# Interface mutations in a minibinder against a CBS domain protein

The target was a CBS domain containing protein from Halobacteria.

Target sequence: MSIGKLGPENVVTTSPDSDLEEATQTLEDENVGALVVTEDDEPVGMLTDRDAALAIHDHDDVGSLSVEEIMAEEPATIHADDDPLAISEAIAEHNVRRFPIVDDDGELAGIATLDDLIATIGEELDNVADTIEAQSPDYSP

Starting binder: SSNRERRRRLFREAAENLKEDVKEILEIIRRGDRSYTKKELLNEADSAFDEGIRALSKITGVSEEEIGRRLKRIRDAIKRLIESL

Predicted complex (target, then binder):
Amino acid sequence: MSIGKLGPENVVTTSPDSDLEEATQTLEDENVGALVVTEDDEPVGMLTDRDAALAIHDHDDVGSLSVEEIMAEEPATIHADDDPLAISEAIAEHNVRRFPIVDDDGELAGIATLDDLIATIGEELDNVADTIEAQSPDYSP
Amino acid sequence: SSNRERRRRLFREAAENLKEDVKEILEIIRRGDRSYTKKELLNEADSAFDEGIRALSKITGVSEEEIGRRLKRIRDAIKRLIESL
């Protein structure tokens, strides 16, 4: 299984110049905890519901904030052709639980999560077991 | 042939036991259960893999070293997740 097959087919996005009120409405309407911020179909940031909530604490005029002012810039990404286990390395290295998936052009192709890694580990264990069984002296296809 | 069928069944059981042990550890990580320390989770992961490797080796005759090598990427991925807690 490649990473490009793990996450939902629809990734919820926003733009850097969207205001925070609109972005938080999108989070609520789509029932997601994070938006990928895109520019020209490339991920340029991530905005989580936690980021939005903390903006209220740190800013007096939240209504005038844009997504780019509070987003996490230059998000860690995973390539669509990467081994799904790369998700674990990304989580450990960047301490985040969600990653934009990008293609060869750097364009957004999906989003990968810890839940996707858990599903993938089960499949990888099955694949390894099958390989060991196939090389067993008693194997007969 | 009945020995082959028994060995295949035992192999599948051992592989499934390892998979279930791993899934339990991953669920603890996913839900953020603070009742487990990193050391406890690392020990549980090592125990699950060591037991699984030993069982699969005994059933197949493939060495523990070879089986461990094939599982290393998965084992390392899980341990990195635990270390990031």
């Amino acid at each position: 299984m490649s990473i490009g097959k793990l996450g939902p087919e629809n990734v919820v996005t926003t733009s850097p110049d969207s205001d925070l009120e609109e972005a938080t409405q999108t989070l609520e309407d789509e029932n997601v905890g994070a938006l990928v911020v895109t520019e020209d179909d490339e991920p340029v940031g991530m905005l989580t519901d936690r980021d939005a909530a903390l903006a209220i604490h740190d800013h007096d005029d939240v209504g005038s904030l844009s997504v780019e002012e509070i987003m996490a810039e230059e998000p860690a990404t995973i390539h669509a052709d990467d081994d799904p286990l790369a998700i674990s390395e990304a989580i450990a290295e960047h301490n985040v639980r969600r990653f934009p998936i990008v293609d060869d052009d750097g364009e957004l192709a999906g989003i990968a999560t810890l839940d996707d890694l858990i599903a993938t580990i089960g499949e990888e264990l099955d694949n390894v077991a099958d390989t060991i069984e196939a090389q067993s002296p008693d194997y007969s296809p | 042939s009945s020995n082959r069928e028994r060995r295949r069944r035992l192999f599948r059981e051992a592989a499934e036991n390892l998979k279930e042990d791993v899934k339990e550890i991953l669920e603890i990580i996913r839900r953020g259960d603070r009742s487990y320390t990193k050391k406890e989770l690392l020990n549980e992961a090592d125990s699950a893999f060591d037991e699984g490797i030993r069982a699969l080796s005994k059933i197949t005759g493939v060495s523990e070293e070879e089986i461990g090598r094939r599982l290393k990427r998965i084992r390392d991925a899980i341990k990195r997740l635990i270390e990031s807690l």

All structures and binding outcomes here were computed, and none was measured.

## R7->K/F11->W/L81->R

For R7->K/F11->W/L81->R, the predicted outcome was a large loss of affinity against the starting design, which remained the reference. Binder L81 had sat among target S88, I91, L114 and L117, a mostly nonpolar site where a charge would probably be costly. Binder F11 had rested on target A129, I132 and E133, and R7 had paired with target D138. The variant could not be placed reliably, so its contacts were unknown.

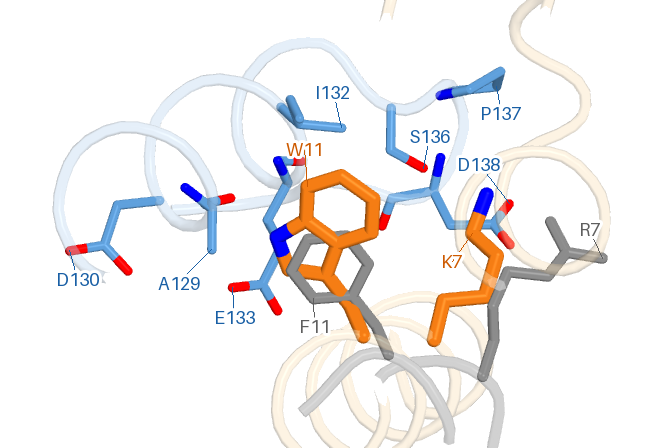
F11->W and R7->K laid onto the reference pose near target A129, I132, E133 and D138, with old side chains gray, new ones orange and target residues blue. Dashes in these pictures mark polar contacts in a single prediction; only those that persist from model to model count as bonds in the text.

## R12->N/L26->F/A77->L

Predicted binding under R12->N/L26->F/A77->L was impaired. Binder N12 lost the arginine's salt bridge to target E133, and F26 touched target I118 but no longer I121. Binder L77 reached target S88 and I121, yet nearby L81 lost target L117, possibly a sign of crowding. None of the mutations was kept.

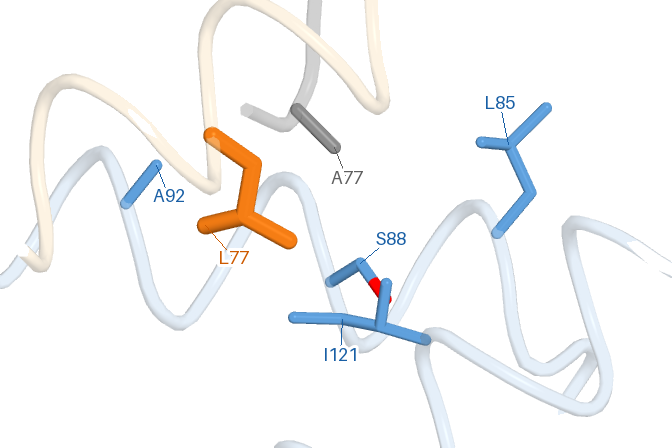
A77->L beside target L85, S88, A92 and I121.

## R7->Y/F11->Y/R70->T

In the model, R7->Y/F11->Y/R70->T left the binder about as good at binding as before. Binder Y7 gave up target D138, while Y11 traded contact with target I132 for a hydrogen bond to the A129 backbone. Binder T70 lay against target V128 and I132 instead of bonding to Q135. Gains and losses may have cancelled, and the reference stood.

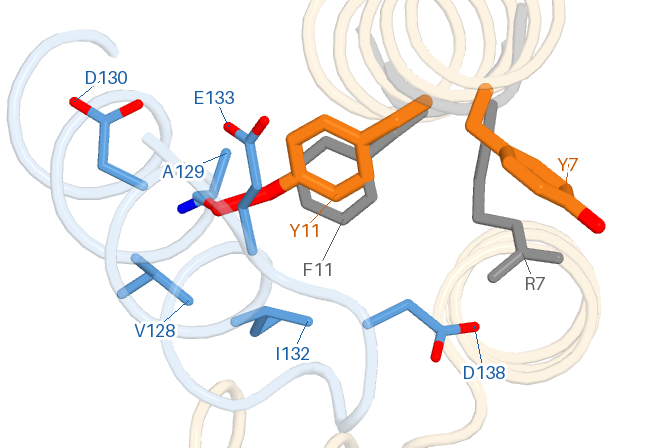
F11->Y and R7->Y with target A129, I132, E133 and D138.

## R7->N

The modelled interaction between the target and the R7->N variant was essentially unaffected. Asparagine replaced the salt bridge to target D138 with a hydrogen bond, suggesting that binder position 7 did not need a positive charge. The reference retained R7.

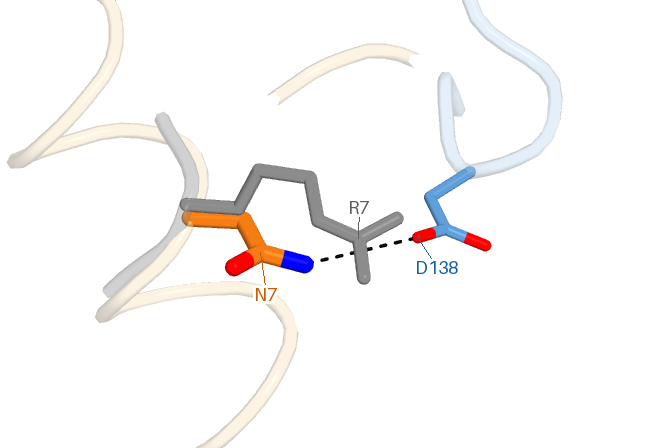
R7->N next to target D138.

## R7->Y/L18->F/A77->Y

The R7->Y/L18->F/A77->Y variant was predicted to engage the target far less strongly than the reference did, and was dropped. It yielded no trustworthy binding geometry. Binder L18 had only grazed target L125, as A77 had target L85 and S88. Since Y7 had been tolerated in another combination, the bulky rings at 18 and 77 were the likelier culprits.

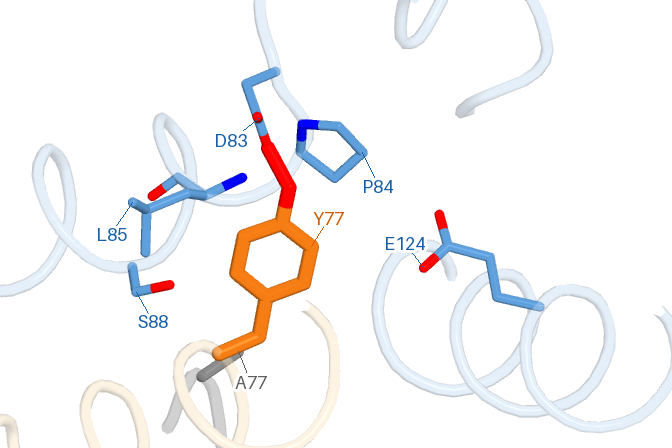
A77->Y among target D83, P84, L85, S88 and E124.

## R80->N

For R80->N, the prediction was a gain of affinity, and this variant became the reference. Binder R80, on helix 3, had formed a salt bridge with target E89. The shorter asparagine instead sat against target S88 and hydrogen-bonded to it, while binder S84 gained contact with target I91. A compact polar residue may have let this end of the helix seat better, outweighing the lost charge pair.

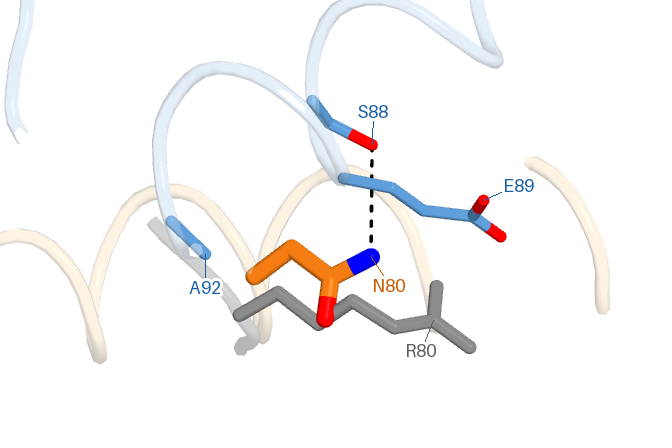
R80->N with target S88, E89 and A92.

## R8->V/R30->M/R73->F

Computed binding under R8->V/R30->M/R73->F was severely impaired, so the reference held. Binder V8 lost a hydrogen bond to the target S140 backbone, and M30 moved from target I118 to R97 and L114. Binder F73 met target M1, abandoning the arginine's salt bridge to target D83. The whole binder shifted and also lost its charge pairs with target D126 and D138. The arginines may have helped orient it on this acidic target.

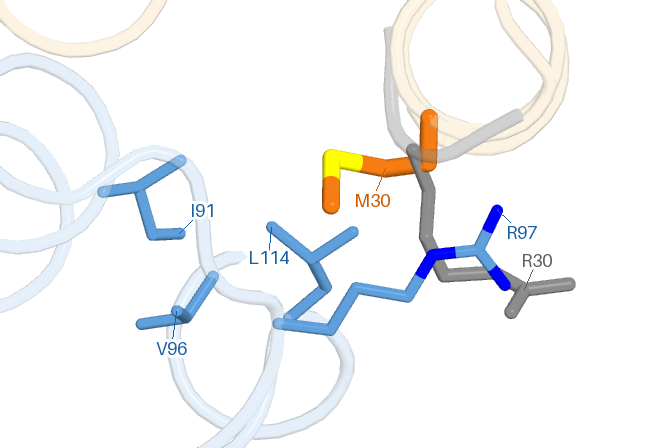
R30->M near target I91, V96, R97 and L114, with the old binder laid onto the new pose.

## E24->A/G32->E/R70->L

In the model, E24->A/G32->E/R70->L appeared to make the binder better at binding, and all three mutations were carried forward. In a binder loop, E32 formed a salt bridge with target R97, where glycine had made no lasting contact. Binder L70 leaned on target T131 in place of the hydrogen bond to Q135, and position 24 stayed off the interface. The new charge pair was a plausible contributor, though it was not tested alone.

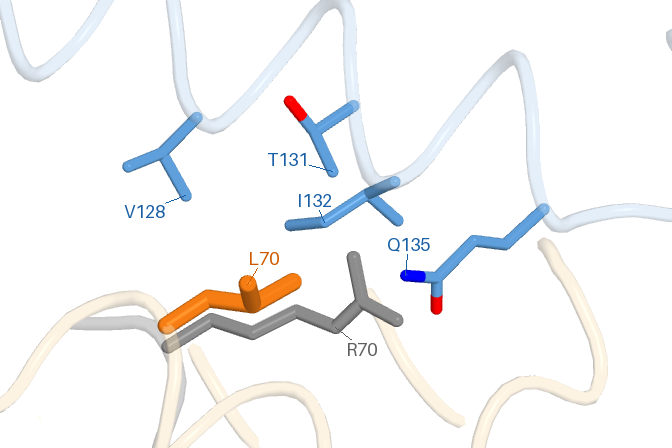
R70->L beside target V128, T131, I132 and Q135.

## F11->D/L26->V/I29->M

The predicted interaction with the F11->D/L26->V/I29->M variant suffered badly, and it was set aside. Binder F11 had covered target A129, I132, E133 and Y139. Aspartate removed that packing and put a negative charge near target E133, which likely repelled it. The smaller binder V26 lost target I121, and M29 lost the backbone hydrogen bond that I29 had made to target R97.

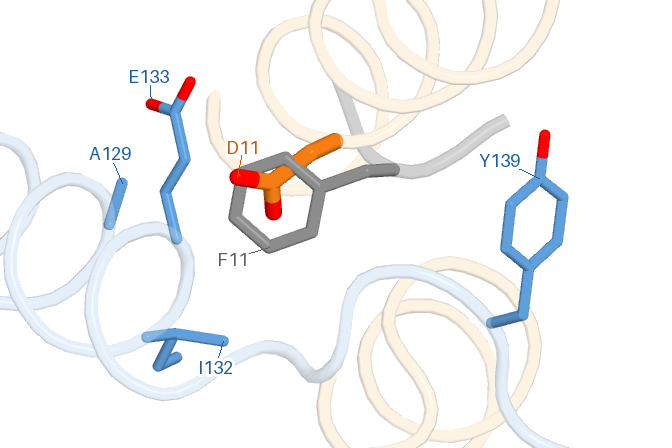
F11->D with target A129, I132, E133 and Y139.

## F11->Y/I29->V/D76->N

The F11->Y/I29->V/D76->N variant was computed to engage the target about as strongly as the reference, which stayed in place. Binder Y11 again bonded to the target A129 backbone, while giving up target I132 and Y139. Binder V29 kept its hydrogen bond to target R97, made through the binder's main chain. Position 76 had no stable contact with either side chain.

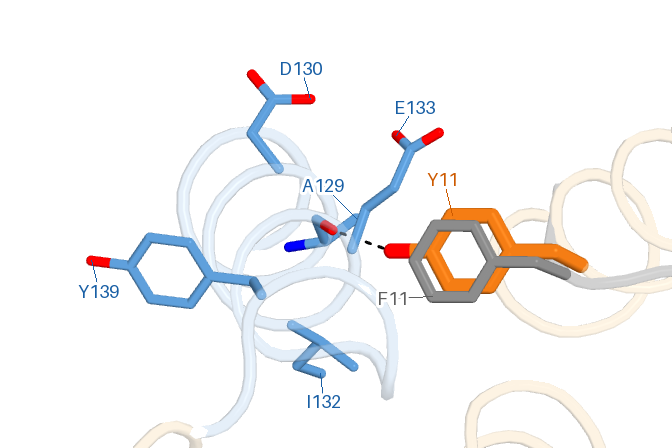
F11->Y near target A129, D130, I132, E133 and Y139.

## F11->H/K23->F/L70->R

For F11->H/K23->F/L70->R, the predicted result was higher affinity, making it the new reference. Binder H11 hydrogen-bonded to the target A129 backbone as tyrosine had, but also stayed against I132, along with A129 and E133. Binder F23 settled onto target G122, where the absence of a side chain could leave room for a ring; K23 had made no consistent contact. The restored binder R70 regained its bond to target Q135 and lay along V128 and T131. The credit could not be divided among the mutations.

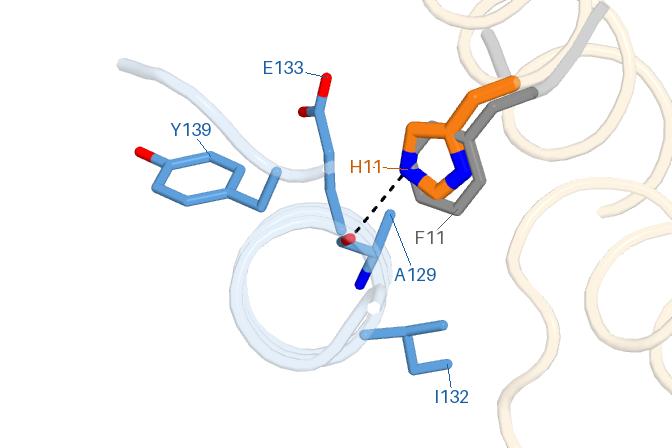
F11->H beside target A129, I132, E133 and Y139.

## R4->S/I29->V/E32->R

Predicted binding under R4->S/I29->V/E32->R was roughly preserved, and the reference was unchanged. Binder S4 lost contact with target S140, and V29 kept its backbone bond to target R97. Binder R32 still lay against R97, despite now carrying the same charge. Tolerance of this reversal argued that the E32 salt bridge was not essential.

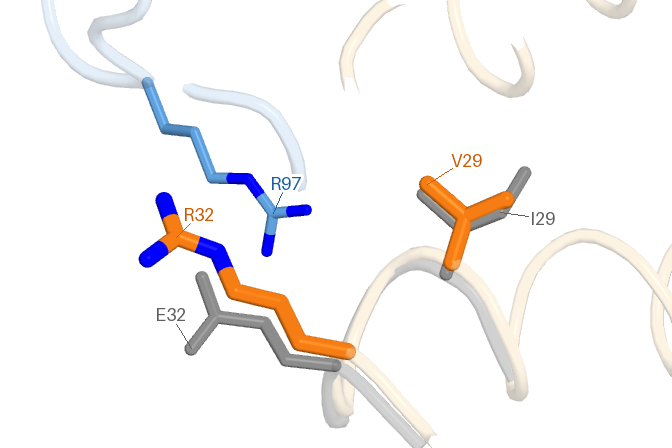
E32->R and I29->V around target R97.

## K19->H/V62->M/A77->Q

In the model, K19->H/V62->M/A77->Q left the binder worse at binding, and it was not kept. Binder H19 made a hydrogen bond to target D126 in place of lysine's salt bridge, and lost target L125. Binder M62 added target S136, while Q77 touched target P84, L85, S88 and I121 and bonded to E124. The added contacts did not yield a net gain, perhaps because the lysine mattered more or position 77 was crowded.

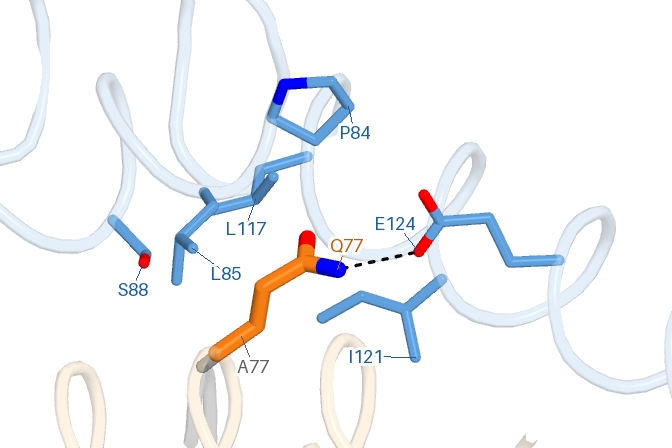
A77->Q among target P84, L85, S88, I121 and E124.

## E32->D/I67->T/I74->R

The computed interaction with the E32->D/I67->T/I74->R variant suffered heavily, so the reference stood. Binder D32 no longer reached target R97, and the backbone bonds from binder I29 and R30 to it also disappeared. Binder T67 lost target I132. Binder R74 gained a salt bridge to target E124 but left L125 for V128. That charge pair apparently could not make up for the lost nonpolar packing and loop contacts.

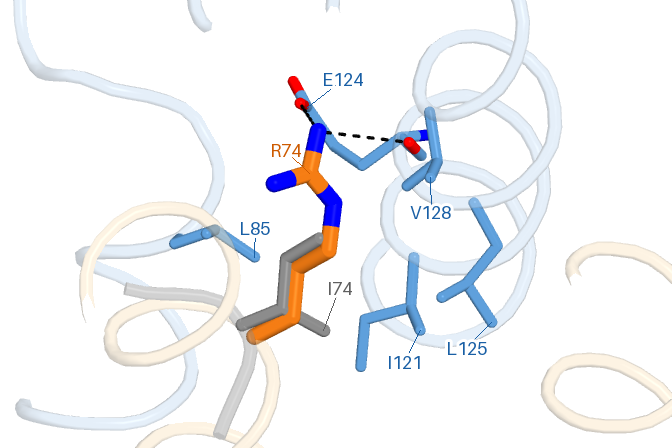
I74->R with target L85, I121, E124, L125 and V128.

## L18->E/R70->A/R73->H

The L18->E/R70->A/R73->H variant was predicted to hold the target less strongly than the reference did, and was discarded. Binder E18 lost the nonpolar contact with target L125. Binder A70 merely brushed target V128, leaving T131 and Q135 behind. Binder H73 touched target L85 and E124 but lacked the salt bridge to D83. Any of these losses could have contributed.

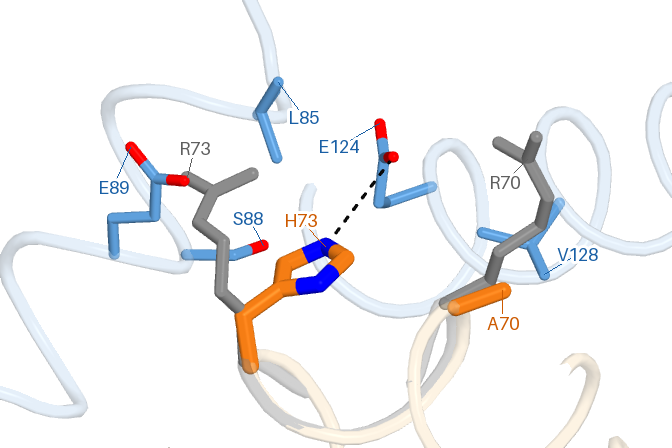
R73->H and R70->A near target L85, E124 and V128, with the old binder laid onto the new pose.

## E32->L/E66->Q/L81->R

For E32->L/E66->Q/L81->R, the prediction was a steep drop in affinity, and nothing was carried forward. In the reference, binder E32 had paired with target R97 and E66 had bonded to target Q135. No dependable complex emerged for comparison. Both variants containing R81 behaved this way, pointing to a poor match between arginine and target I91, L114 and L117, although neither isolated it.

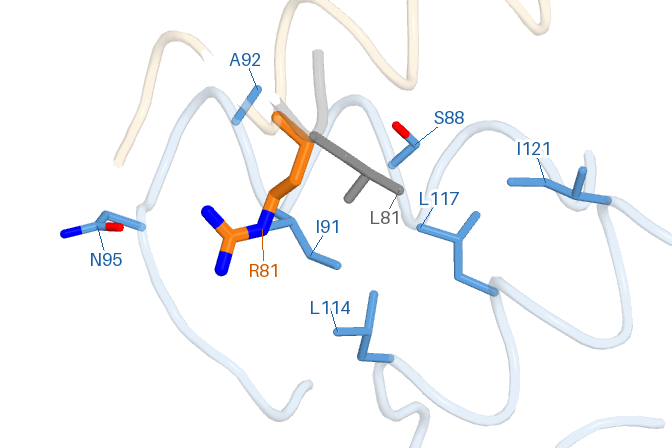
L81->R among target S88, I91, L114 and L117.

## L26->G

Modelled binding under L26->G was impaired, so leucine stayed. Binder L26 had spanned target I118 and I121, whereas glycine hardly reached I118. Neighboring binder R30 also lost target L114. The missing hydrophobic surface was the simplest explanation, and glycine may also have made helix 1 less stable.

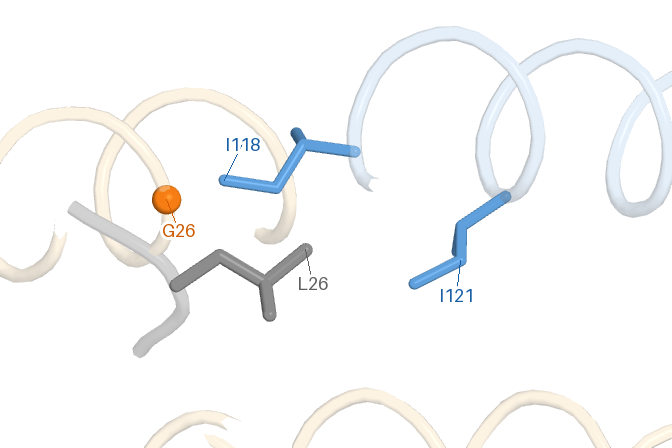
L26->G opposite target I118 and I121.

## The best design

The best design came from the F11->H/K23->F/L70->R variant. Relative to the start it carried F11->H/K23->F/E24->A/G32->E/R80->N, and it was predicted to bind far better, with a confidently modelled interface.

Final sequence: SSNRERRRRLHREAAENLKEDVFAILEIIRREDRSYTKKELLNEADSAFDEGIRALSKITGVSEEEIGRRLKRIRDAIKNLIESL

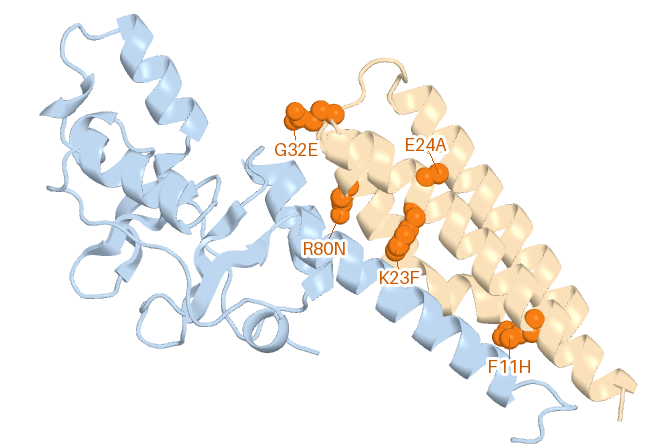
The whole final complex, with the target pale blue, the binder pale orange and side chains that differ from the start as orange spheres.

## What this target wanted from a binder

The predictions favored nonpolar side chains from binder helices 1 and 3 along the target's helical stretch from L114 to I132. These included leucines at binder positions 18, 26 and 81 and isoleucines at 67 and 74, though only L26 was tested alone. Binder position 11 suited a ring: histidine combined packing with a backbone hydrogen bond, and phenylalanine and tyrosine were also accommodated.

Around that core, the predictions favored binder N80 against target S88, the only gain traced to a single mutation. The best design also paired binder K19 with target D126 and binder R73 with target D83, and placed binder F23 over target G122. Binder positions 7, 32 and 70 accepted some variety.

The changes to avoid, judging mostly from combined mutations, were charges at binder positions 18, 74 and 81, an acid at 11 facing target E133, and shrinking L26. Every variant that enlarged binder A77 was also predicted to bind worse, even when the larger side chain made new contacts.